# Interface substitutions in a minibinder against an aminoglycoside phosphotransferase

A phenylalanine ring, set in a helix rich in charged residues, distinguishes the surface examined here on an aminoglycoside phosphotransferase from a Flavobacteriales bacterium. The binder was a 64-residue design with two helices joined by a loop. All structures were modeled, and every statement about binding is a computed prediction rather than a measurement.

Target sequence: MNKPQTLRSLIDAWFRKQGFRQLRFKGPTERITTHHMDHTLVYKLHNRPDHDTFYKEATGGSLIVFEVSTQDGAVRYDGYCPLLLFGIWERKLSFKADAGKLAPYRKEGFEMEQQFLALLERHSSGQT

Starting binder: MSKKEKEIKAYLEYIKDLSKEIKFKANLIETGRAFDAERAAQKIKIAAKEIKQLIKIIEELENE

Each trial was compared with the parent, meaning the best design up to that point. The starting design had no reliably modeled position on the target, so its residues could not be assigned contacts.

## Trial 1. E21F and F24R

These substitutions in the binder's first helix exchanged an acid for an aromatic ring and a ring for a base. The variant was predicted to be a weaker binder than the parent. Its placement remained uncertain, leaving the decline unexplained.

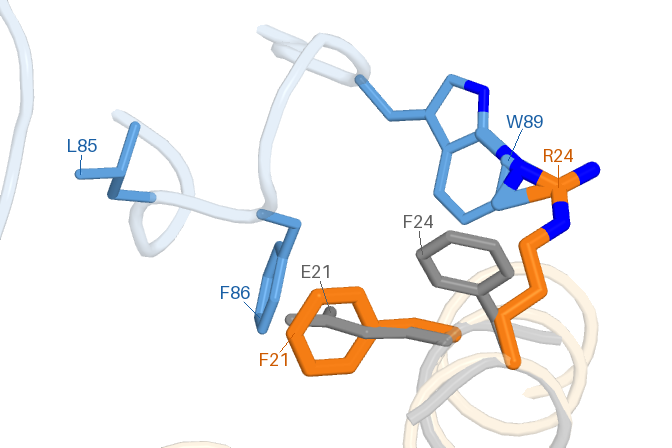
E21F and F24R near target Leu85, Phe86 and Trp89, with the old binder overlaid on the new pose (old side chains gray, new ones orange, target residues blue). Each close-up shows one of several predicted models, with close polar atoms joined by dashes; the discussion ignores those that don't recur across predictions.

## Trial 2. F24Q and L54T

Binder Phe24 in the first helix and Leu54 in the second both became polar. Against the target, this form was predicted to perform worse than the parent. Hydrophobic surface had been removed, but no dependable pose linked that to the result.

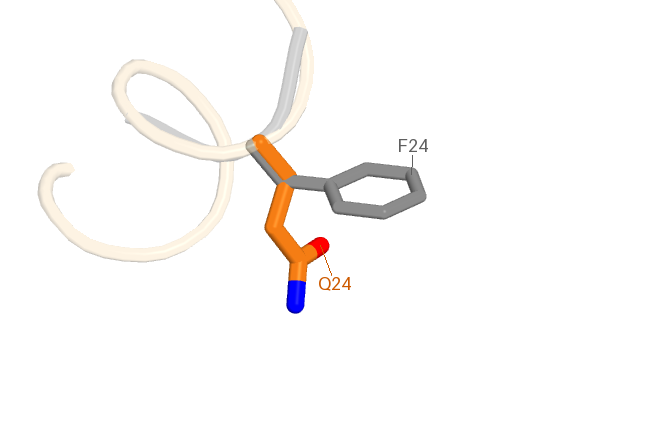
F24Q with the old binder overlaid on the new pose and no target residue near enough to draw.

## Trial 3. R33Y and L54W

Aromatic residues replaced binder Arg33 in the loop and Leu54 in the second helix. The predicted outcome was a loss of affinity. The added rings did not establish a credible interface.

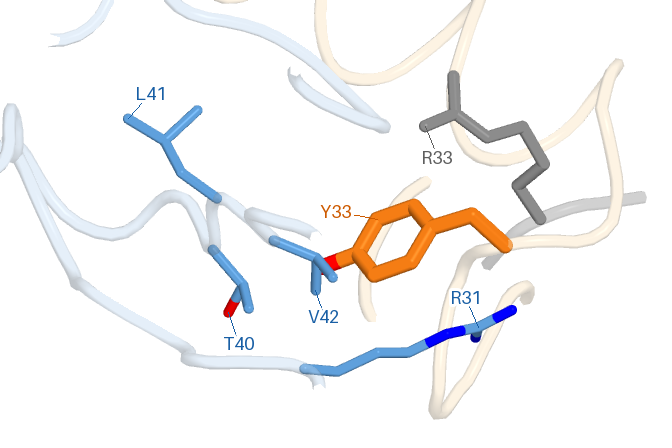
R33Y near target Arg31, Thr40, Leu41 and Val42, with the old binder overlaid on the new pose.

## Trial 4. D17E and F35H

The binder's first-helix Asp17 was lengthened with its charge intact, and loop residue Phe35 received a more polar ring. The pair gave a weaker predicted binder, again without a settled position.

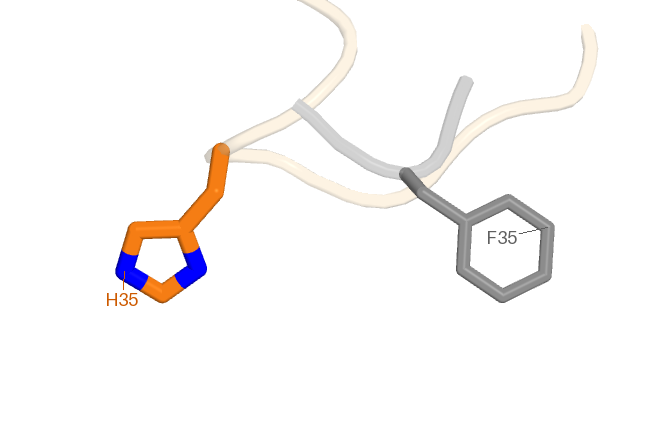
F35H with the old binder overlaid on the new pose and no target residue within drawing range.

## Trial 5. Y11L and K43F

Binder Tyr11 in the first helix became aliphatic, and Lys43 in the second became aromatic. This form performed worse than the parent in the prediction. Despite its greater hydrophobicity, it found no reliable docking site.

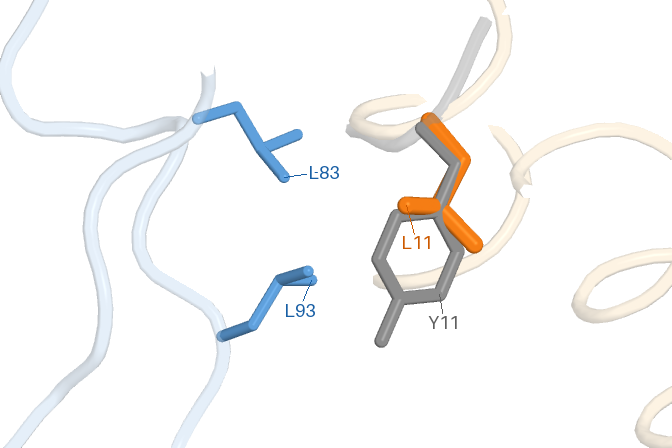
Y11L near target Leu83 and Leu93, with the old binder overlaid on the new pose.

## Trial 6. E13N and F35Q

Neutral amides replaced binder Glu13 in the first helix and Phe35 in the loop. Computed affinity fell, and the model was too uncertain to show why.

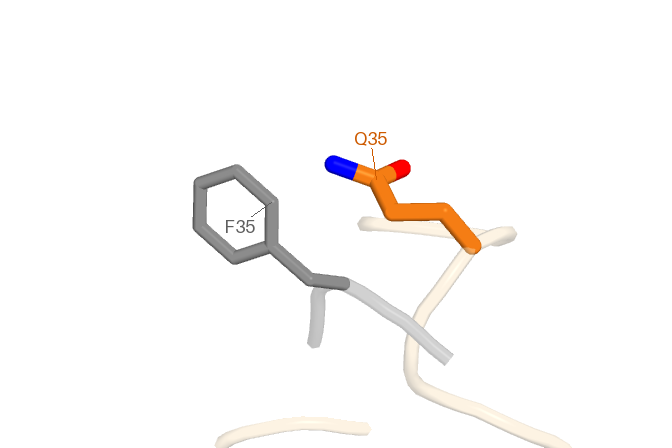
F35Q with the old binder overlaid on the new pose and no target residue close enough to appear.

## Trial 7. R39D

This substitution reversed the charge of binder Arg39, early in the second helix. The variant was expected to bind more weakly than the parent. Neither had a trustworthy pose, so no particular charge pair could be held responsible.

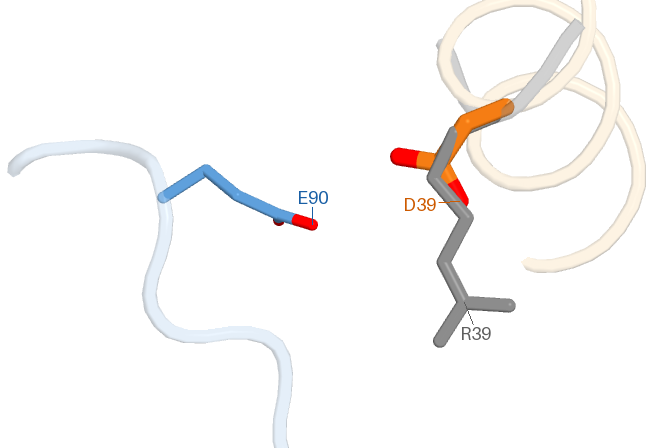
R39D near target Glu90, with the old binder overlaid on the new pose.

## Trial 8. D17K and K25P

In the binder's first helix, Asp17 reversed charge and Lys25 became proline. The modeled form fared worse against the target and remained unplaced. Proline lacks a backbone amide hydrogen and may have disturbed the helix, although its effect was not isolated.

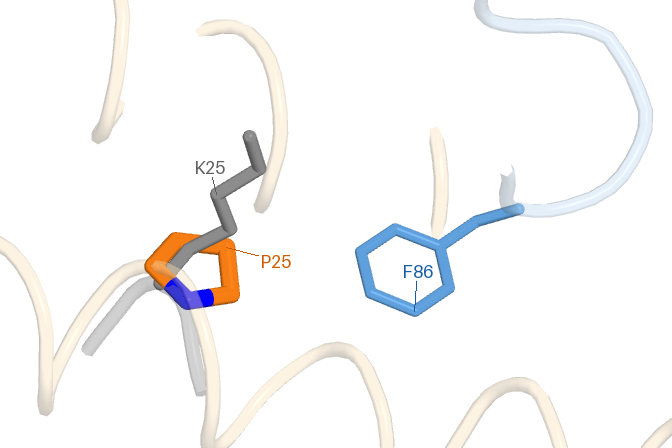
K25P near target Phe86, with the old binder overlaid on the new pose.

## Trial 9. K25R and R39W

Binder Lys25 in the first helix became another base, and Arg39 in the second became tryptophan. A loss of affinity was predicted, with no dependable contacts to interpret. The starting design remained the parent.

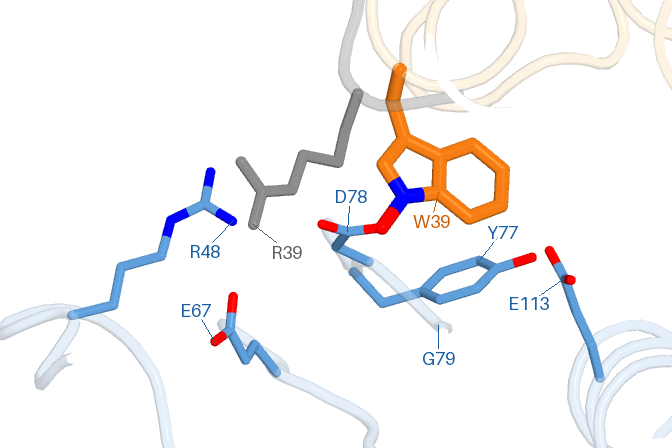
R39W with target Arg48, Glu67, Tyr77, Asp78, Gly79 and Glu113.

## Trial 10. E21M

Binder Glu21, a first-helix acid with no assignable partner, became methionine. The variant was predicted to be a stronger binder than the parent and was carried forward.

A defined pose emerged, with Met21 resting against target Phe110. A flexible, nonpolar side chain probably suited that ring better than a carboxylate, which is costly to strip of water. Phenylalanine here had brought no such benefit in trial 1, either because of its rigid shape or because F24R accompanied it.

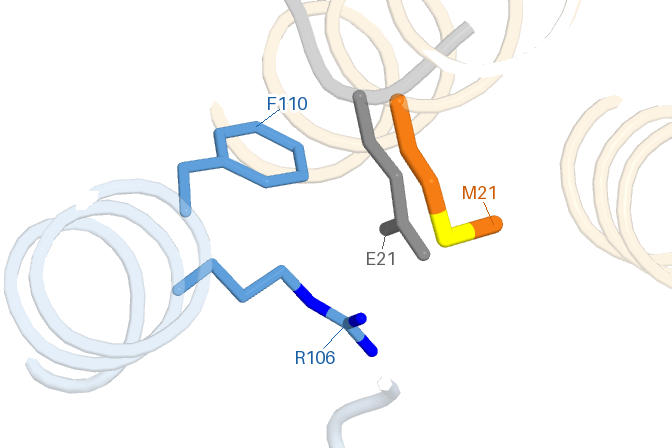
E21M with target Arg106 and Phe110.

## Trial 11. F35L and A47Y

Binder Phe35, in the loop, lay against target Val75, Arg76, Tyr77, Leu117 and Leu120, while Ala47, in the second helix, had no persistent partner. With leucine and tyrosine in their places, the binder was predicted to perform better, and it became the parent.

The pose shifted. Leu35 contacted target His51, Glu67, Arg76, Tyr77 and Asp78 and formed a backbone-to-backbone hydrogen bond with Tyr77, while Tyr47 met target Arg106. Binder Tyr14, Phe24 and Leu28 gained contacts with target Ala103, Leu117 and Tyr77, respectively. Binder Ala10, Tyr14 and Asp17 lost theirs with target Ala99, Leu83 and Arg106. The smaller leucine may have let the loop settle along the target strand, but neither substitution could be credited alone.

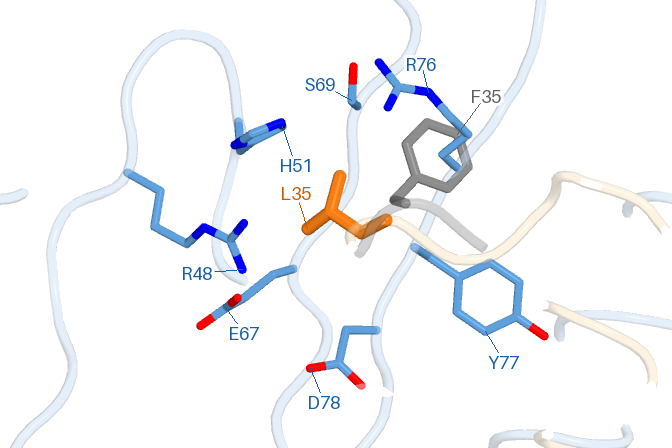
F35L with target Arg48, His51, Glu67, Ser69, Arg76, Tyr77 and Asp78, the old binder overlaid on the new pose.

## Trial 12. R33A and E50N

Binder Arg33, in the loop, leaned on target Leu117 and shared a backbone hydrogen bond with target Tyr77. Binder Glu50, in the second helix, contacted target Phe95 and formed a salt bridge with target Arg106. Replacing them with alanine and asparagine produced a large predicted loss of affinity, and the parent was retained.

Ala33 kept the backbone bond but no longer reached Leu117. Asn50 lost Phe95 and held Arg106 through a hydrogen bond instead. Either the shortened loop side chain or the missing charge pair could have contributed.

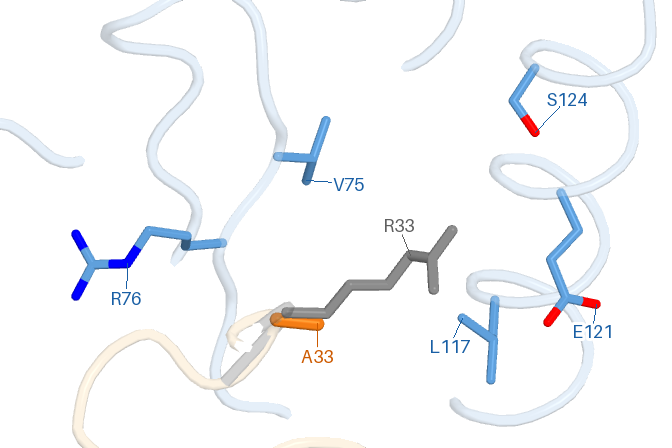
R33A with target Val75, Arg76, Leu117, Glu121 and Ser124.

## Trial 13. Y14D and D17L

In the binder's first helix, Tyr14 rested on target Ala103 and Asp17 only grazed target Lys107. Changing them to aspartate and leucine gave a stronger predicted binder, which became the parent.

Asp14 brushed target Gly100 and Ala103, whereas Leu17 fitted against target Ala103, Arg106, Lys107 and Phe110. Arginine and lysine have nonpolar stems, so even this basic patch could accommodate leucine. That packing, one helical turn from binder Met21, plausibly drove the gain, although the substitutions were not separated.

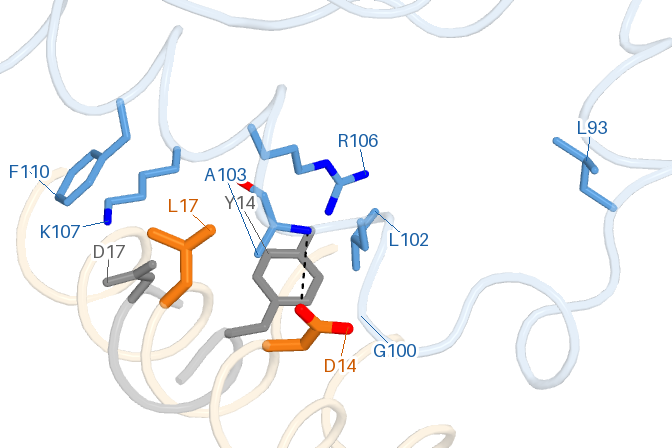
Y14D and D17L with target Leu93, Gly100, Leu102, Ala103, Arg106, Lys107 and Phe110.

## Trial 14. K43E

Binder Lys43, in the second helix, lay against target Asp78 and Tyr80 and formed a salt bridge with Asp78. The glutamate form was predicted to perform worse than the parent and was discarded.

Glu43 made only glancing contact with target Tyr80 and Cys81. Binder Lys25 also lost its salt bridge to Asp78, and binder Leu35 its packing there. New backbone hydrogen bonds from binder Leu35 and Asp36 to Asp78, and contact between binder Arg39 and Tyr80, apparently did not compensate. The result suggested that this acidic spot favored a positive partner.

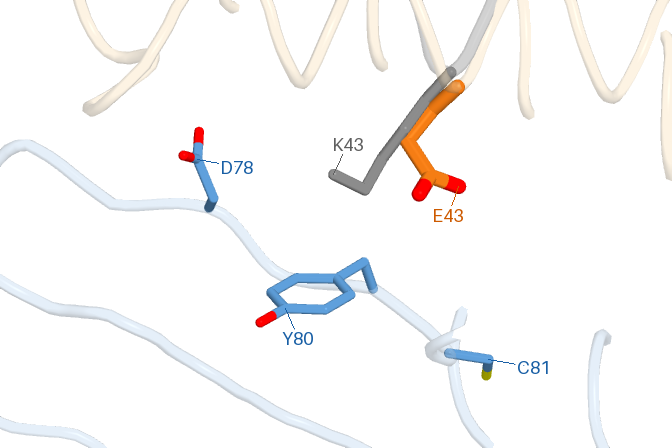
K43E with target Asp78, Tyr80 and Cys81.

## Trial 15. D14S and L17G

Binder Asp14 lightly touched target Gly100 and Ala103, and Leu17 covered the patch from target Ala103 to Phe110. Shortening them to serine and glycine lowered the predicted affinity, so the parent stood.

Ser14 only skimmed Gly100, Gly17 had no lasting contact, and binder Ile57 parted from target Lys96. Loss of the leucine's packing was the likeliest cause, though glycine may also have loosened the first helix and the lost charge may have mattered.

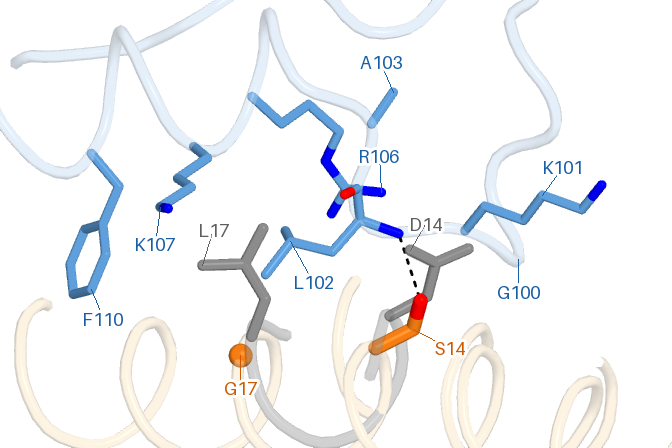
D14S and L17G with target Gly100, Lys101, Leu102, Ala103, Arg106, Lys107 and Phe110.

## Trial 16. F24T and E50N

Binder Phe24, in the first helix, contacted target Phe110, Glu113, Gln114 and Leu117, while Glu50 still touched target Phe95 and paired with target Arg106. The threonine and asparagine variant was predicted to bind more strongly than the parent and was kept.

Thr24 formed a hydrogen bond with Gln114, and Asn50 one with Arg106, while binder Arg33 lost contact with Leu117. A small polar residue may have suited the Glu113 and Gln114 surface better than a ring, although the reduced packing left the gain only partly explained. Because E50N was tolerated here, R33A became the likelier cause of the large predicted loss in trial 12, albeit in a different parent.

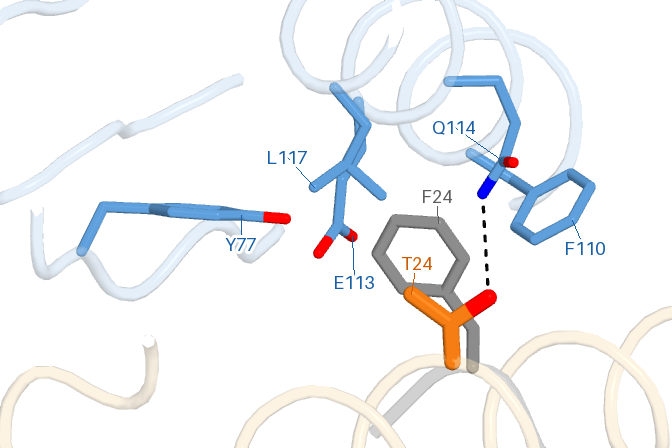
F24T with target Tyr77, Phe110, Glu113, Gln114 and Leu117.

## Overall design and the target's preferences

The best design carried Y14D, D17L, E21M, F24T, F35L, A47Y and E50N. It was predicted to bind far better than the start, through a confidently modeled interface.

Final binder: MSKKEKEIKAYLEDIKLLSKMIKTKANLIETGRALDAERAAQKIKIYAKNIKQLIKIIEELENE

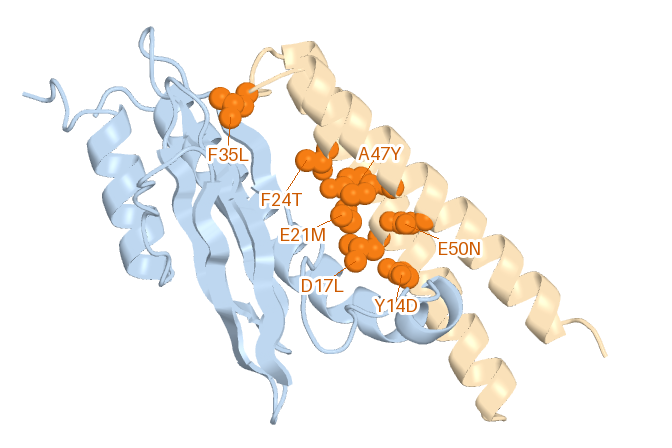
The whole final complex, with the target pale blue, the binder pale orange and side chains differing from the start as orange spheres.

The predictions favored nonpolar side chains at binder positions 17 and 21, covering target Phe110 and neighboring Arg106, with E21M the only gain traced to a single substitution. Polar partners bordered this patch: in the final model, binder Asp14 formed a salt bridge with target Arg106, Asn50 hydrogen-bonded to the same arginine, and Thr24 to target Gln114. Binder Tyr47 had no persistent final contact, so its value remained uncertain.

Along the target strand, the models favored leucine at binder position 35 and arginine at 33, both joined backbone to backbone with target Tyr77. Arg33 also paired with target Glu121. Basic residues at binder positions 25, 39 and 43 surrounded target Asp78, with Lys25 also reaching target Glu113 and Arg39 target Glu67, despite the like charge of nearby target Arg48. At the far end, binder Tyr11 lay on target Ala99 and Gly100, and binder Ile57 and Glu60 engaged target Lys96.

The predictions disfavored an acid at binder position 21 or 43 and, less conclusively because the substitutions came in pairs, removal of the long side chain at 17 or 33.